The starting design is a minibinder of 73 residues, a four-stranded sheet followed by a helix. Its target is a TonB C-terminal domain-containing protein from Xanthomonadaceae. All complexes described here are computer models, and the binding outcomes are predictions drawn from them rather than measurements.

Target sequence: MKAMSGRTAGDTGKSGKIRERAALLVALSLCLSAQAQSPARDEAALVRAYSRALHDAVHTHWQPPDGADVTGVCALVVRQLPGGDVLDVQPHPTCEYDEAGQASVVDAVFQASPLPYRGYETVFSRELRLMFQTE

Starting binder: QDKEYELYYEDEGDRYYVFVVYKRDDGKRVMFAVYINKKTGKMDGGLFLNAKDEDYDFIDEVMKEIRKFFKLN

Folding the sequences together gives this model.
């Protein structure tokens, strides 16, 4: 796993500066040499496992009806309780699925409730954004 | 108004796995993980944790930096 630190400041509507320094390249090289001891690496692995468990749970229940367009990428905003009980699922406006495709994946999330929780407590979130793709 | 983030990534052959964490002004850690297809530069799966509506402008900025870093577009 490779690591870097970055700083972003200033886009349209925010004040600040995006700043990259030549010394940063040297610091990144040194950081890579010392990266063996990082609690954030363990957290990244846990977030990957949580994401996989969530997507697998939804896919277990996901049966798009014939004729539904589920091509492309669809993001769902999922609200849940601690323990994984699903409260609400809303397709993000950028979801590329048609209405039937969106309904099918939303239903799959509700059918998967309670979502995976045990073992993921330290990376749990009440609001998830899950992105689904056809390939 | 500098917002610092940490970025970790793995090269998985046909895609990058990218994990980002930053600290919001309220002290909460916002985390997101995405797969990025190397050929198309598109996200092809992802999870966002503790993100609120107000975080998405910053997330969009970080995604632009990620695409620059991997020379995608």
């Amino acid at each position: 796993m490779k690591a870097m630190s970055g700083r972003t400041a200033g886009d349209t509507g925010k004040s600040g500066k995006i700043r990259e320094r030549a010394a940063l390249l040297v610091a990144l090289s040194l950081c890579l040499s010392a990266q063996a001891q990082s609690p954030a690496r363990d957290e990244a692995a846990l977030v990957r496992a949580y994401s996989r468990a969530l997507h697998d749970a939804v896919h277990t229940h996901w049966q798009p009806p014939d004729g539904a367009d589920v091509t492309g990428v669809c993001a769902l905003v999922v609200r849940q309780l601690p323990g994984g009980d699903v409260l609400d699922v809303q397709p993000h406006p950028t979801c590329e699925y048609d209405e039937a495709g969106q309904a099918s994946v939303v239903d799959a999330v509700f059918q998967a409730s309670p979502l995976p929780y045990r073992g993921y407590e330290t990376v749990f979130s009440r609001e998830l954004r899950l992105m689904f793709q056809t390939e | 108004q500098d917002k610092e983030y940490e970025l970790y990534y793995e090269d998985e052959g046909d895609r990058y796995y990218v994990f980002v964490v930053y600290k919001r002004d309220d002290g909460k850690r916002v985390m997101f993980a995405v797969y990025i297809n190397k050929k198309t530069g598109k996200m092809d799966g992802g999870l966002f944790l503790n993100a609120k509506d107000e975080d998405y402008d910053f997330i969009d900025e970080v995604m632009k930096e990620i695409r620059k870093f991997f020379k995608l577009n």

Both edges of the binder's sheet pair with target strands. Strand 1 forms backbone hydrogen bonds with target M4, G6 and T8, while strand 4 bonds to target R129, M131 and Q133. Between them, the face of the sheet rests on a target helix bearing E43, A44, V47, R48, S51 and L54. Binder E10 and E12 form salt bridges with target R48.

## Round 1: L47Q

L47Q underperforms the starting design in silico by a wide margin. The leucine on strand 4 lies against target S51, L54 and L130, and with glutamine the model finds no reliable placement for the binder. A polar amide probably fares poorly in this largely hydrophobic patch.

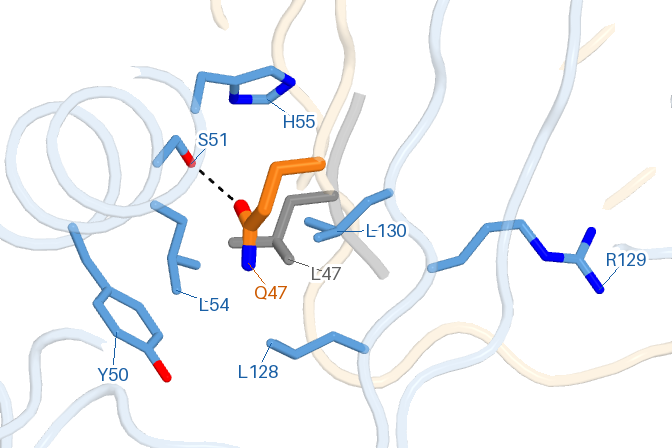
L47Q near target S51, L54 and L130, with the old side chain in gray, the new one in orange and target residues in blue. These views use one predicted model apiece and draw its polar contacts as dashes; the text counts only contacts that most of the models share.

## Round 2: R15K+Y17L+E61M

In silico, R15K+Y17L+E61M underperforms the starting design. Binder R15 only grazes target Q133, and E61 has no lasting contact. Y17 does more, lying against target R48 and hydrogen bonding to the backbone of target A44. Leucine cannot make that bond, a possible cause, but the variant's pose is uncertain and the three effects cannot be separated.

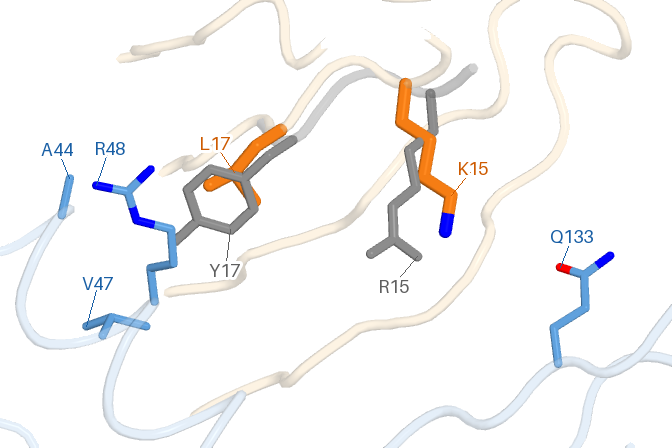
Y17L and R15K with target A44, V47, R48 and Q133.

## Round 3: Y5F

Y5F also underperforms in silico. The tyrosine pairs through its backbone with target G6 and rests against target G6, R7 and T8. Phenylalanine lacks only the hydroxyl, yet no dependable pose emerges. The known contacts do not explain why that group should matter.

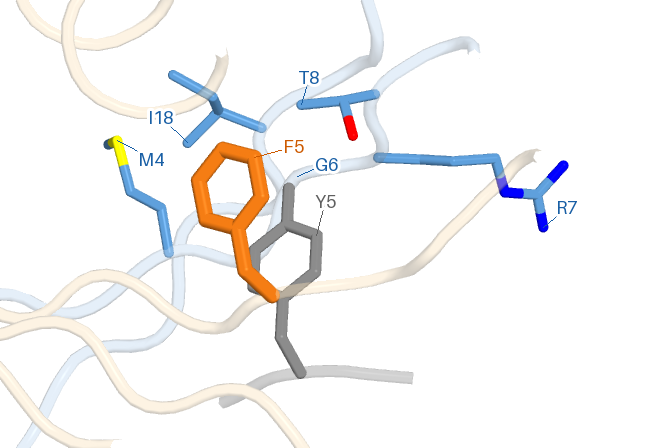
Y5F beside target G6, R7 and T8.

## Round 4: E4R+L49N+E65F

The combination E4R+L49N+E65F heavily underperforms in silico. Binder E4 forms a salt bridge with target R7, L49 touches target V123 and S125, and E65 just brushes target I18. The variant does not dock convincingly. Setting arginine against arginine could be responsible, as could making a hydrophobic contact polar.

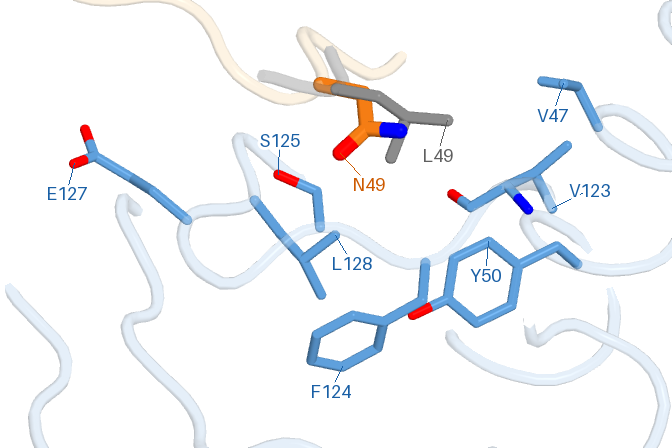
L49N near target V123 and S125, with the variant laid onto the earlier design's pose.

## Round 5: L49F

On its own, L49F underperforms the starting design severely in silico. The leucine's fit against target V123 and S125 gives way to an unresolved pose. Phenylalanine is still hydrophobic, so shape is the likelier problem. Together with round 4, this suggests a site suited to a medium-sized aliphatic side chain.

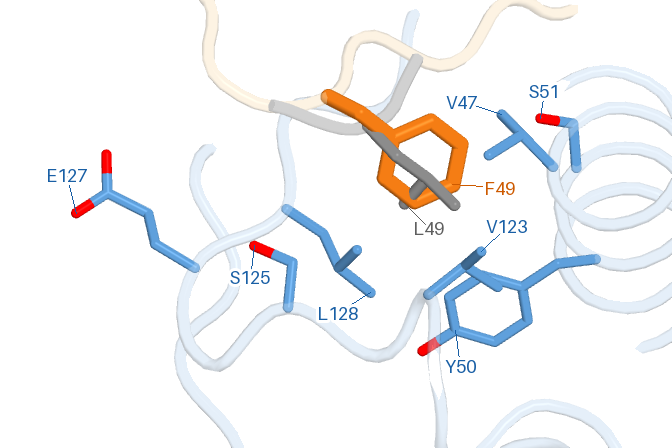
L49F among target V47, Y50, V123, S125 and L128.

## Round 6: K3Y+E6N+L47V+Y56I

K3Y+E6N+L47V+Y56I underperforms in silico. Binder Y3 keeps the backbone bond to target T8 and removes a positive charge near target K14, while position 6 remains marginal. The shorter V47 still touches target S51 but no longer reaches L54 or L130, and I56 gives up the tyrosine's contact with target R129. The lost packing plausibly outweighs any relief from repulsion.

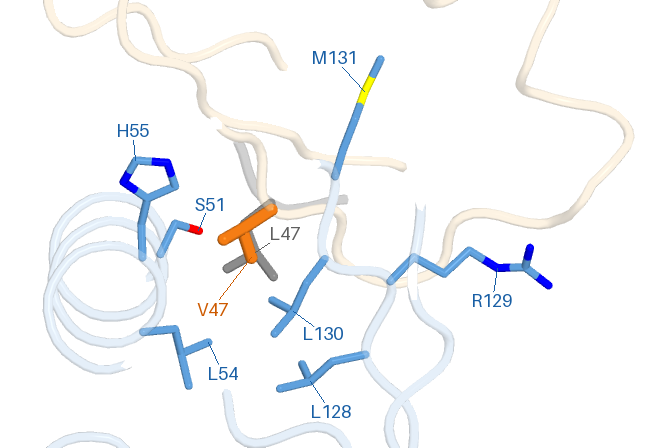
L47V with target S51, L54 and L130.

## Round 7: G45F

G45F outperforms the starting design in silico by a wide margin and becomes the current lead. Glycine offers only a backbone hydrogen bond to target Q133. Phenylalanine instead settles against target S51, H55, L130 and F132, apparently filling vacant space between the target's helix and strand. Burying an aromatic ring there is the likely source of the gain.

The binder also shifts. Its Y35 now hydrogen bonds to target S51 and the backbone of R48, and its K42 meets target Q133. Binder L47 loses touch with target L130, and L49 no longer rests on target S125.

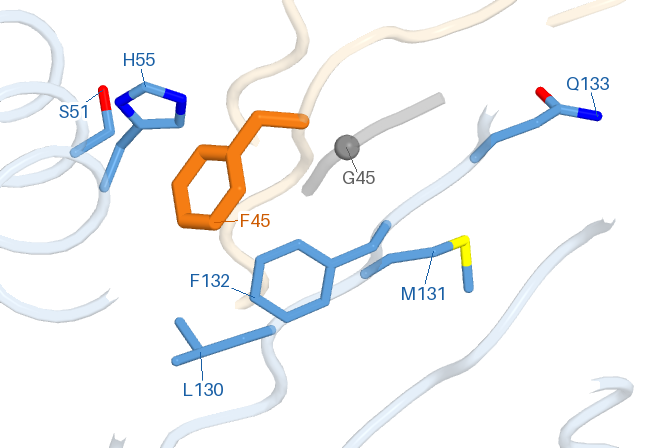
G45F among target S51, H55, L130 and F132.

## Round 8: E10T+D11E+Y17N

E10T+D11E+Y17N outperforms the G45F design in silico, and all three substitutions pass into the current lead. Binder T10 gives up the salt bridge to target R48, and position 11 stays free of steady contacts. N17 loses the tyrosine's bond to target A44 but keeps its packing and backbone bond at target R48.

In the shifted pose, the backbone of binder Y8 bonds to target R48, F19 lies against that arginine, and A33 reaches target V47. The bridge from binder E12 to R48 disappears. Closer packing may compensate for the lost charge pairs, though no one substitution can take the credit.

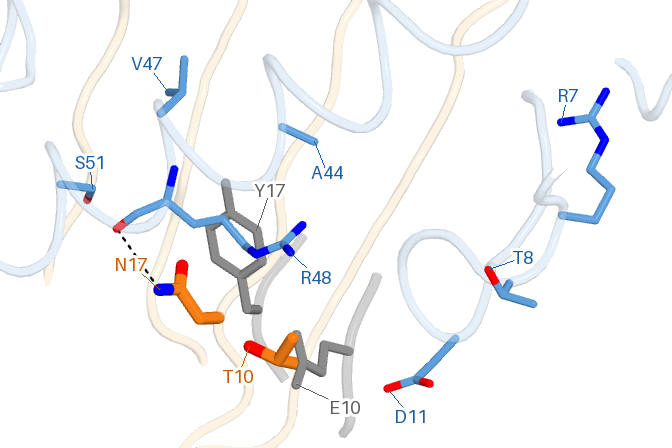
Y17N and E10T with target D11, A44 and R48.

## Round 9: Y22I+Y35W+G46A

Against the current lead, Y22I+Y35W+G46A underperforms in silico. Local contacts hardly change: binder position 22 has no steady partner, W35 touches target R52 and H55 as tyrosine does, and A46 still pairs with target M131. Elsewhere, contacts with target R129 and Q133 are gained, but the bonds from binder Y8 and N17 to target R48 are lost. The bulkier tryptophan may disturb the sheet's seating on the helix.

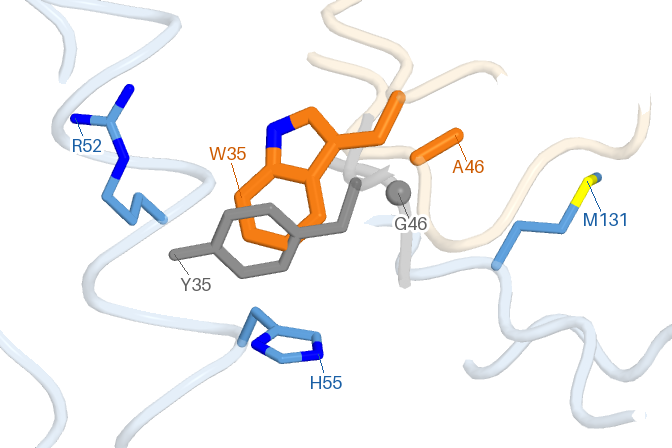
Y35W and G46A with target R52, H55 and M131.

## Round 10: V18L+F19L+F48M+F69M

V18L+F19L+F48M+F69M underperforms the current lead in silico. Binder positions 18, 19 and 48 keep their partners, and M69 adds target I18. The pose moves, however, parting binder A33 from target V47 and R48 and breaking Y8's bond to R48. Aliphatic chains may cover these surfaces less fully than rings do, but the cause is not isolated.

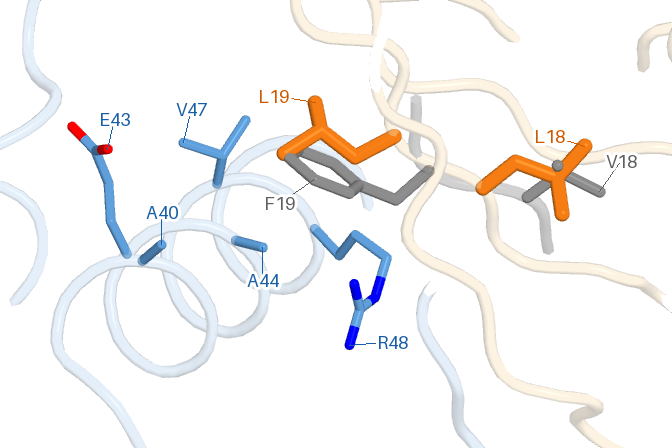
F19L and V18L near target A44, V47 and R48.

## Round 11: Y9L

With Y9L alone, the design underperforms sharply in silico. The tyrosine on strand 1 rests against target T12, whereas leucine merely skims target R48. The binder moves, and both Y8 and N17 lose their hydrogen bonds to target R48. The ring may help hold this edge of the sheet in position.

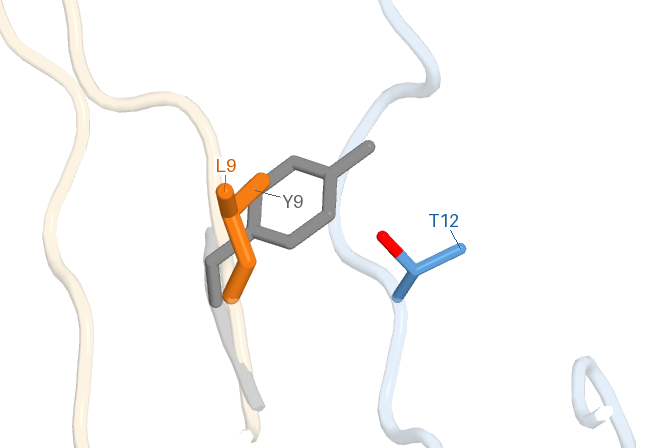
Y9L and target T12, with the old binder laid onto the new pose.

## Round 12: Y9L+T10E+D44A

Y9L+T10E+D44A likewise underperforms the current lead greatly in silico. T10E returns an acid to the vicinity of target R48, and D44A removes one near target E135. Both seem electrostatically reasonable, yet no trustworthy pose results. Given round 11, Y9L could account for the loss by itself.

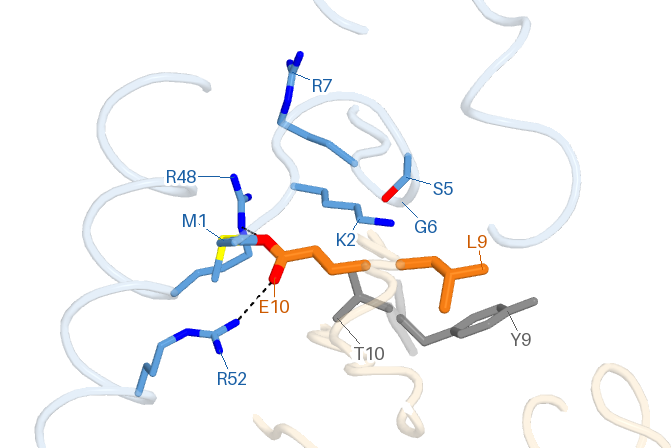
Y9L and T10E with target M1, K2, R48 and R52.

## Round 13: E4V+L47P+D53R+Y56L

In silico, E4V+L47P+D53R+Y56L underperforms by a large margin. In the current lead, binder E4 bridges to target R19, D53 and Y56 engage target R129, and L47 nestles against target Y50, S51, L54 and L128. The variant cannot be placed reliably. It removes an acid, reverses a charge and drops a hydroxyl, while proline, lacking a backbone NH, probably distorts strand 4.

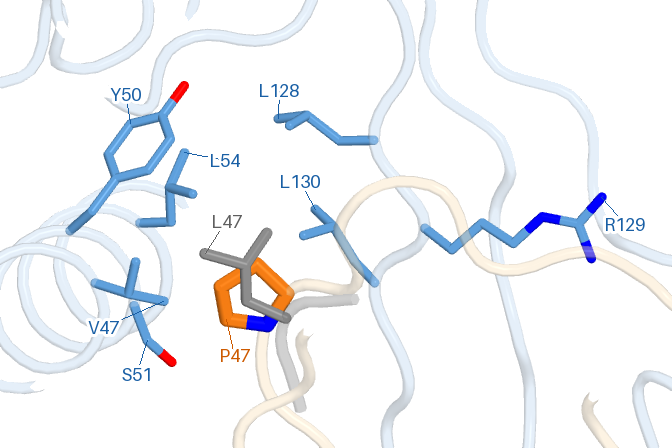
L47P near target Y50, S51, L54 and L128, with the variant laid onto the earlier design's pose.

## Round 14: Y8F+T10E+Y22I+G46A

Y8F+T10E+Y22I+G46A outperforms the current lead in silico and replaces it. Binder F8 keeps target A40, R41 and A44 and adds M1 and A3, though its backbone bond to target R48 goes. The restored E10 bridges to target R48 and R52. I22 has no steady contact, and A46 retains its pairing with target M131.

As the pose shifts, binder L7 pairs with target M4, E6 engages target S38 and A40, and N17 leaves target R48. Broader packing at position 8 and the new salt bridges are plausible causes, but neither is isolated. Y22I and G46A also appear in round 9, and T10E in round 12, so a losing combination need not condemn each member.

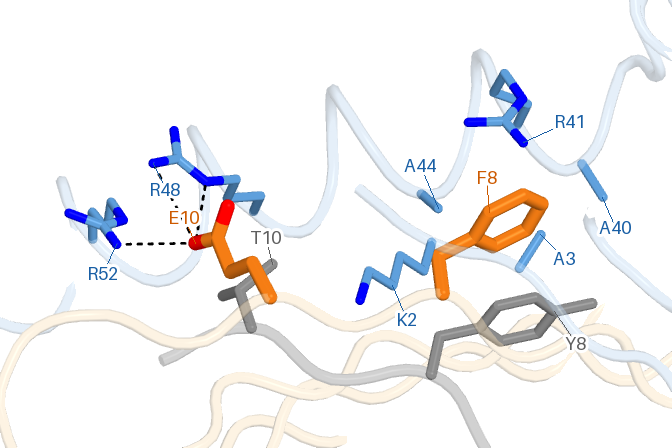
Y8F and T10E with target A3, A40, R41, A44, R48 and R52.

## Round 15: Y5H+D44Y+Y56S+E65Y

The set Y5H+D44Y+Y56S+E65Y strongly underperforms the current lead in silico. Binder Y5 and D44 pair with target G6 and Q133, Y56 packs and hydrogen bonds at target R129, and E65 touches target I18. The variant's placement is uncertain. Serine is probably too short to stand in for Y56, and round 3 already suggests that position 5 is sensitive.

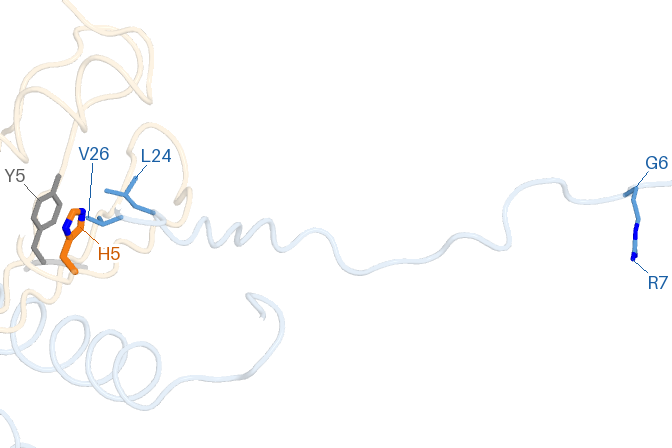
Y5H beside target G6 and R7.

## Round 16: Y9L+F48A+K52D

Y9L+F48A+K52D underperforms substantially in silico. Binder Y9 now pairs with and rests against target K2, F48 covers target R129 and M131, and K52 has no regular partner. No clear pose survives. Y9L is again suspect, and alanine would also leave bare the surface that F48 covers.

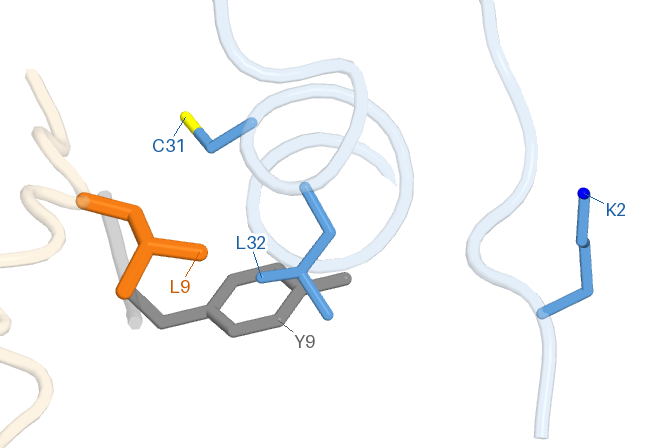
Y9L near target K2, C31 and L32.

## Round 17: D44A

Tested singly, D44A underperforms the current lead in silico. Alanine preserves the backbone pairing with target Q133, but the binder shifts. It gains packing on target V47, R48 and L130, while its E6 leaves target S38 and A40 and its L7 unpairs from target M4. The local contacts do not explain this distant effect.

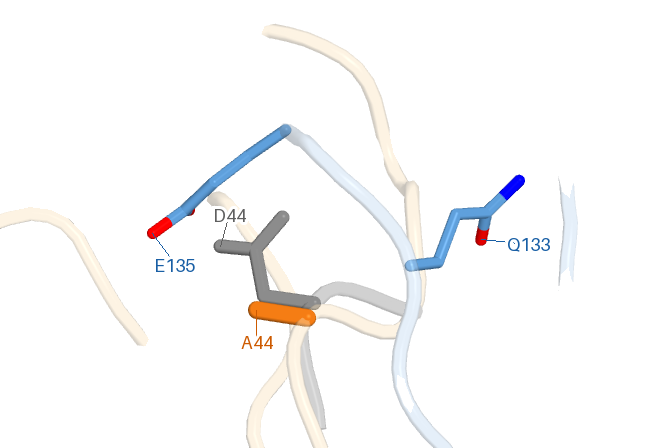
D44A with target Q133 and E135.

## Round 18: M31K

M31K underperforms in silico, and by a wide margin. Methionine lies against target V47 and V123, whereas lysine abandons both for a salt bridge with target E43. The pose shifts, again costing the contacts of binder E6 and L7, although N17 regains target R48. The new charge pair appears to be poor compensation for a hydrophobic contact.

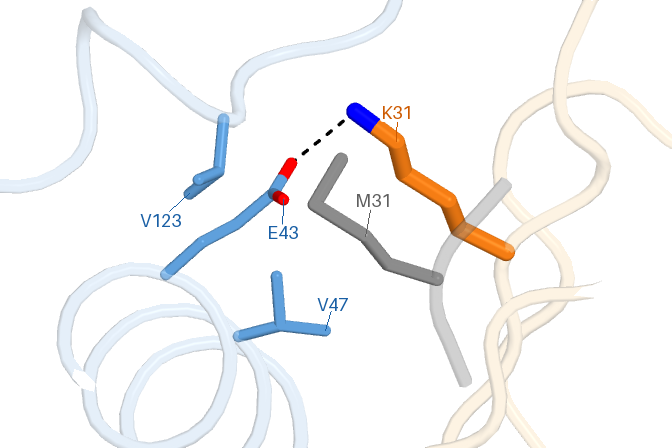
M31K with target E43, V47 and V123.

## The resulting design

The best design is that of round 14, which far outperforms the start in silico and has a confidently predicted interface. It carries Y8F+D11E+Y17N+Y22I+G45F+G46A, with position 10 back at its original glutamate.

Final binder: QDKEYELFYEEEGDRYNVFVVIKRDDGKRVMFAVYINKKTGKMDFALFLNAKDEDYDFIDEVMKEIRKFFKLN

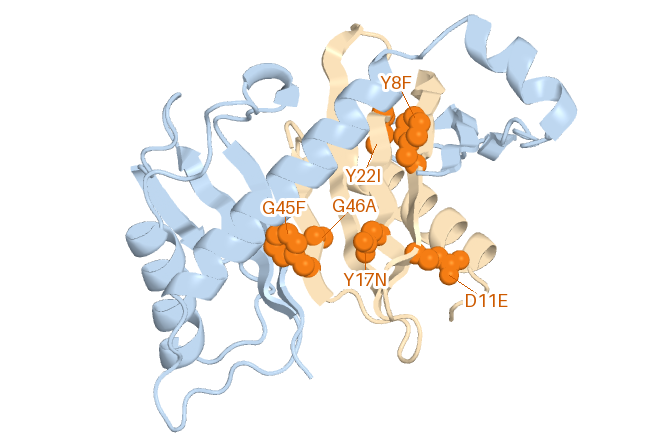
The final complex, with the target in pale blue, the binder in pale orange and side chains that differ from the start as orange spheres.

The predictions favor a sheet that pairs with the target at both edges, along target K2 to G6 and R129 to Q133, and covers the helix between them. The clearest gain comes from phenylalanine at binder position 45, set against target H55, L130 and F132. Leucines suit binder positions 47 and 49, near target L54, L128 and V47, and methionine suits position 31, against target V47 and V123.

Around this core, the models prefer tyrosine at binder positions 5 and 9, and aspartate over alanine at 44. With less direct evidence, they favor aromatic rings at 8 and 19 over target A44, and at 48 and 56 along target R129. Acids at binder positions 4, 10, 12 and 53 complement target R7, R48, R52 and R129, although round 8 suggests that some salt bridges can be traded away.

The changes to avoid, on these predictions, are polar or charged side chains at binder positions 31 and 47, a bulky ring at 49, leucine at 9 and probably proline within strand 4. The modelled target rewards well-fitted hydrophobic packing and intact strand pairing more consistently than it rewards an added charge pair.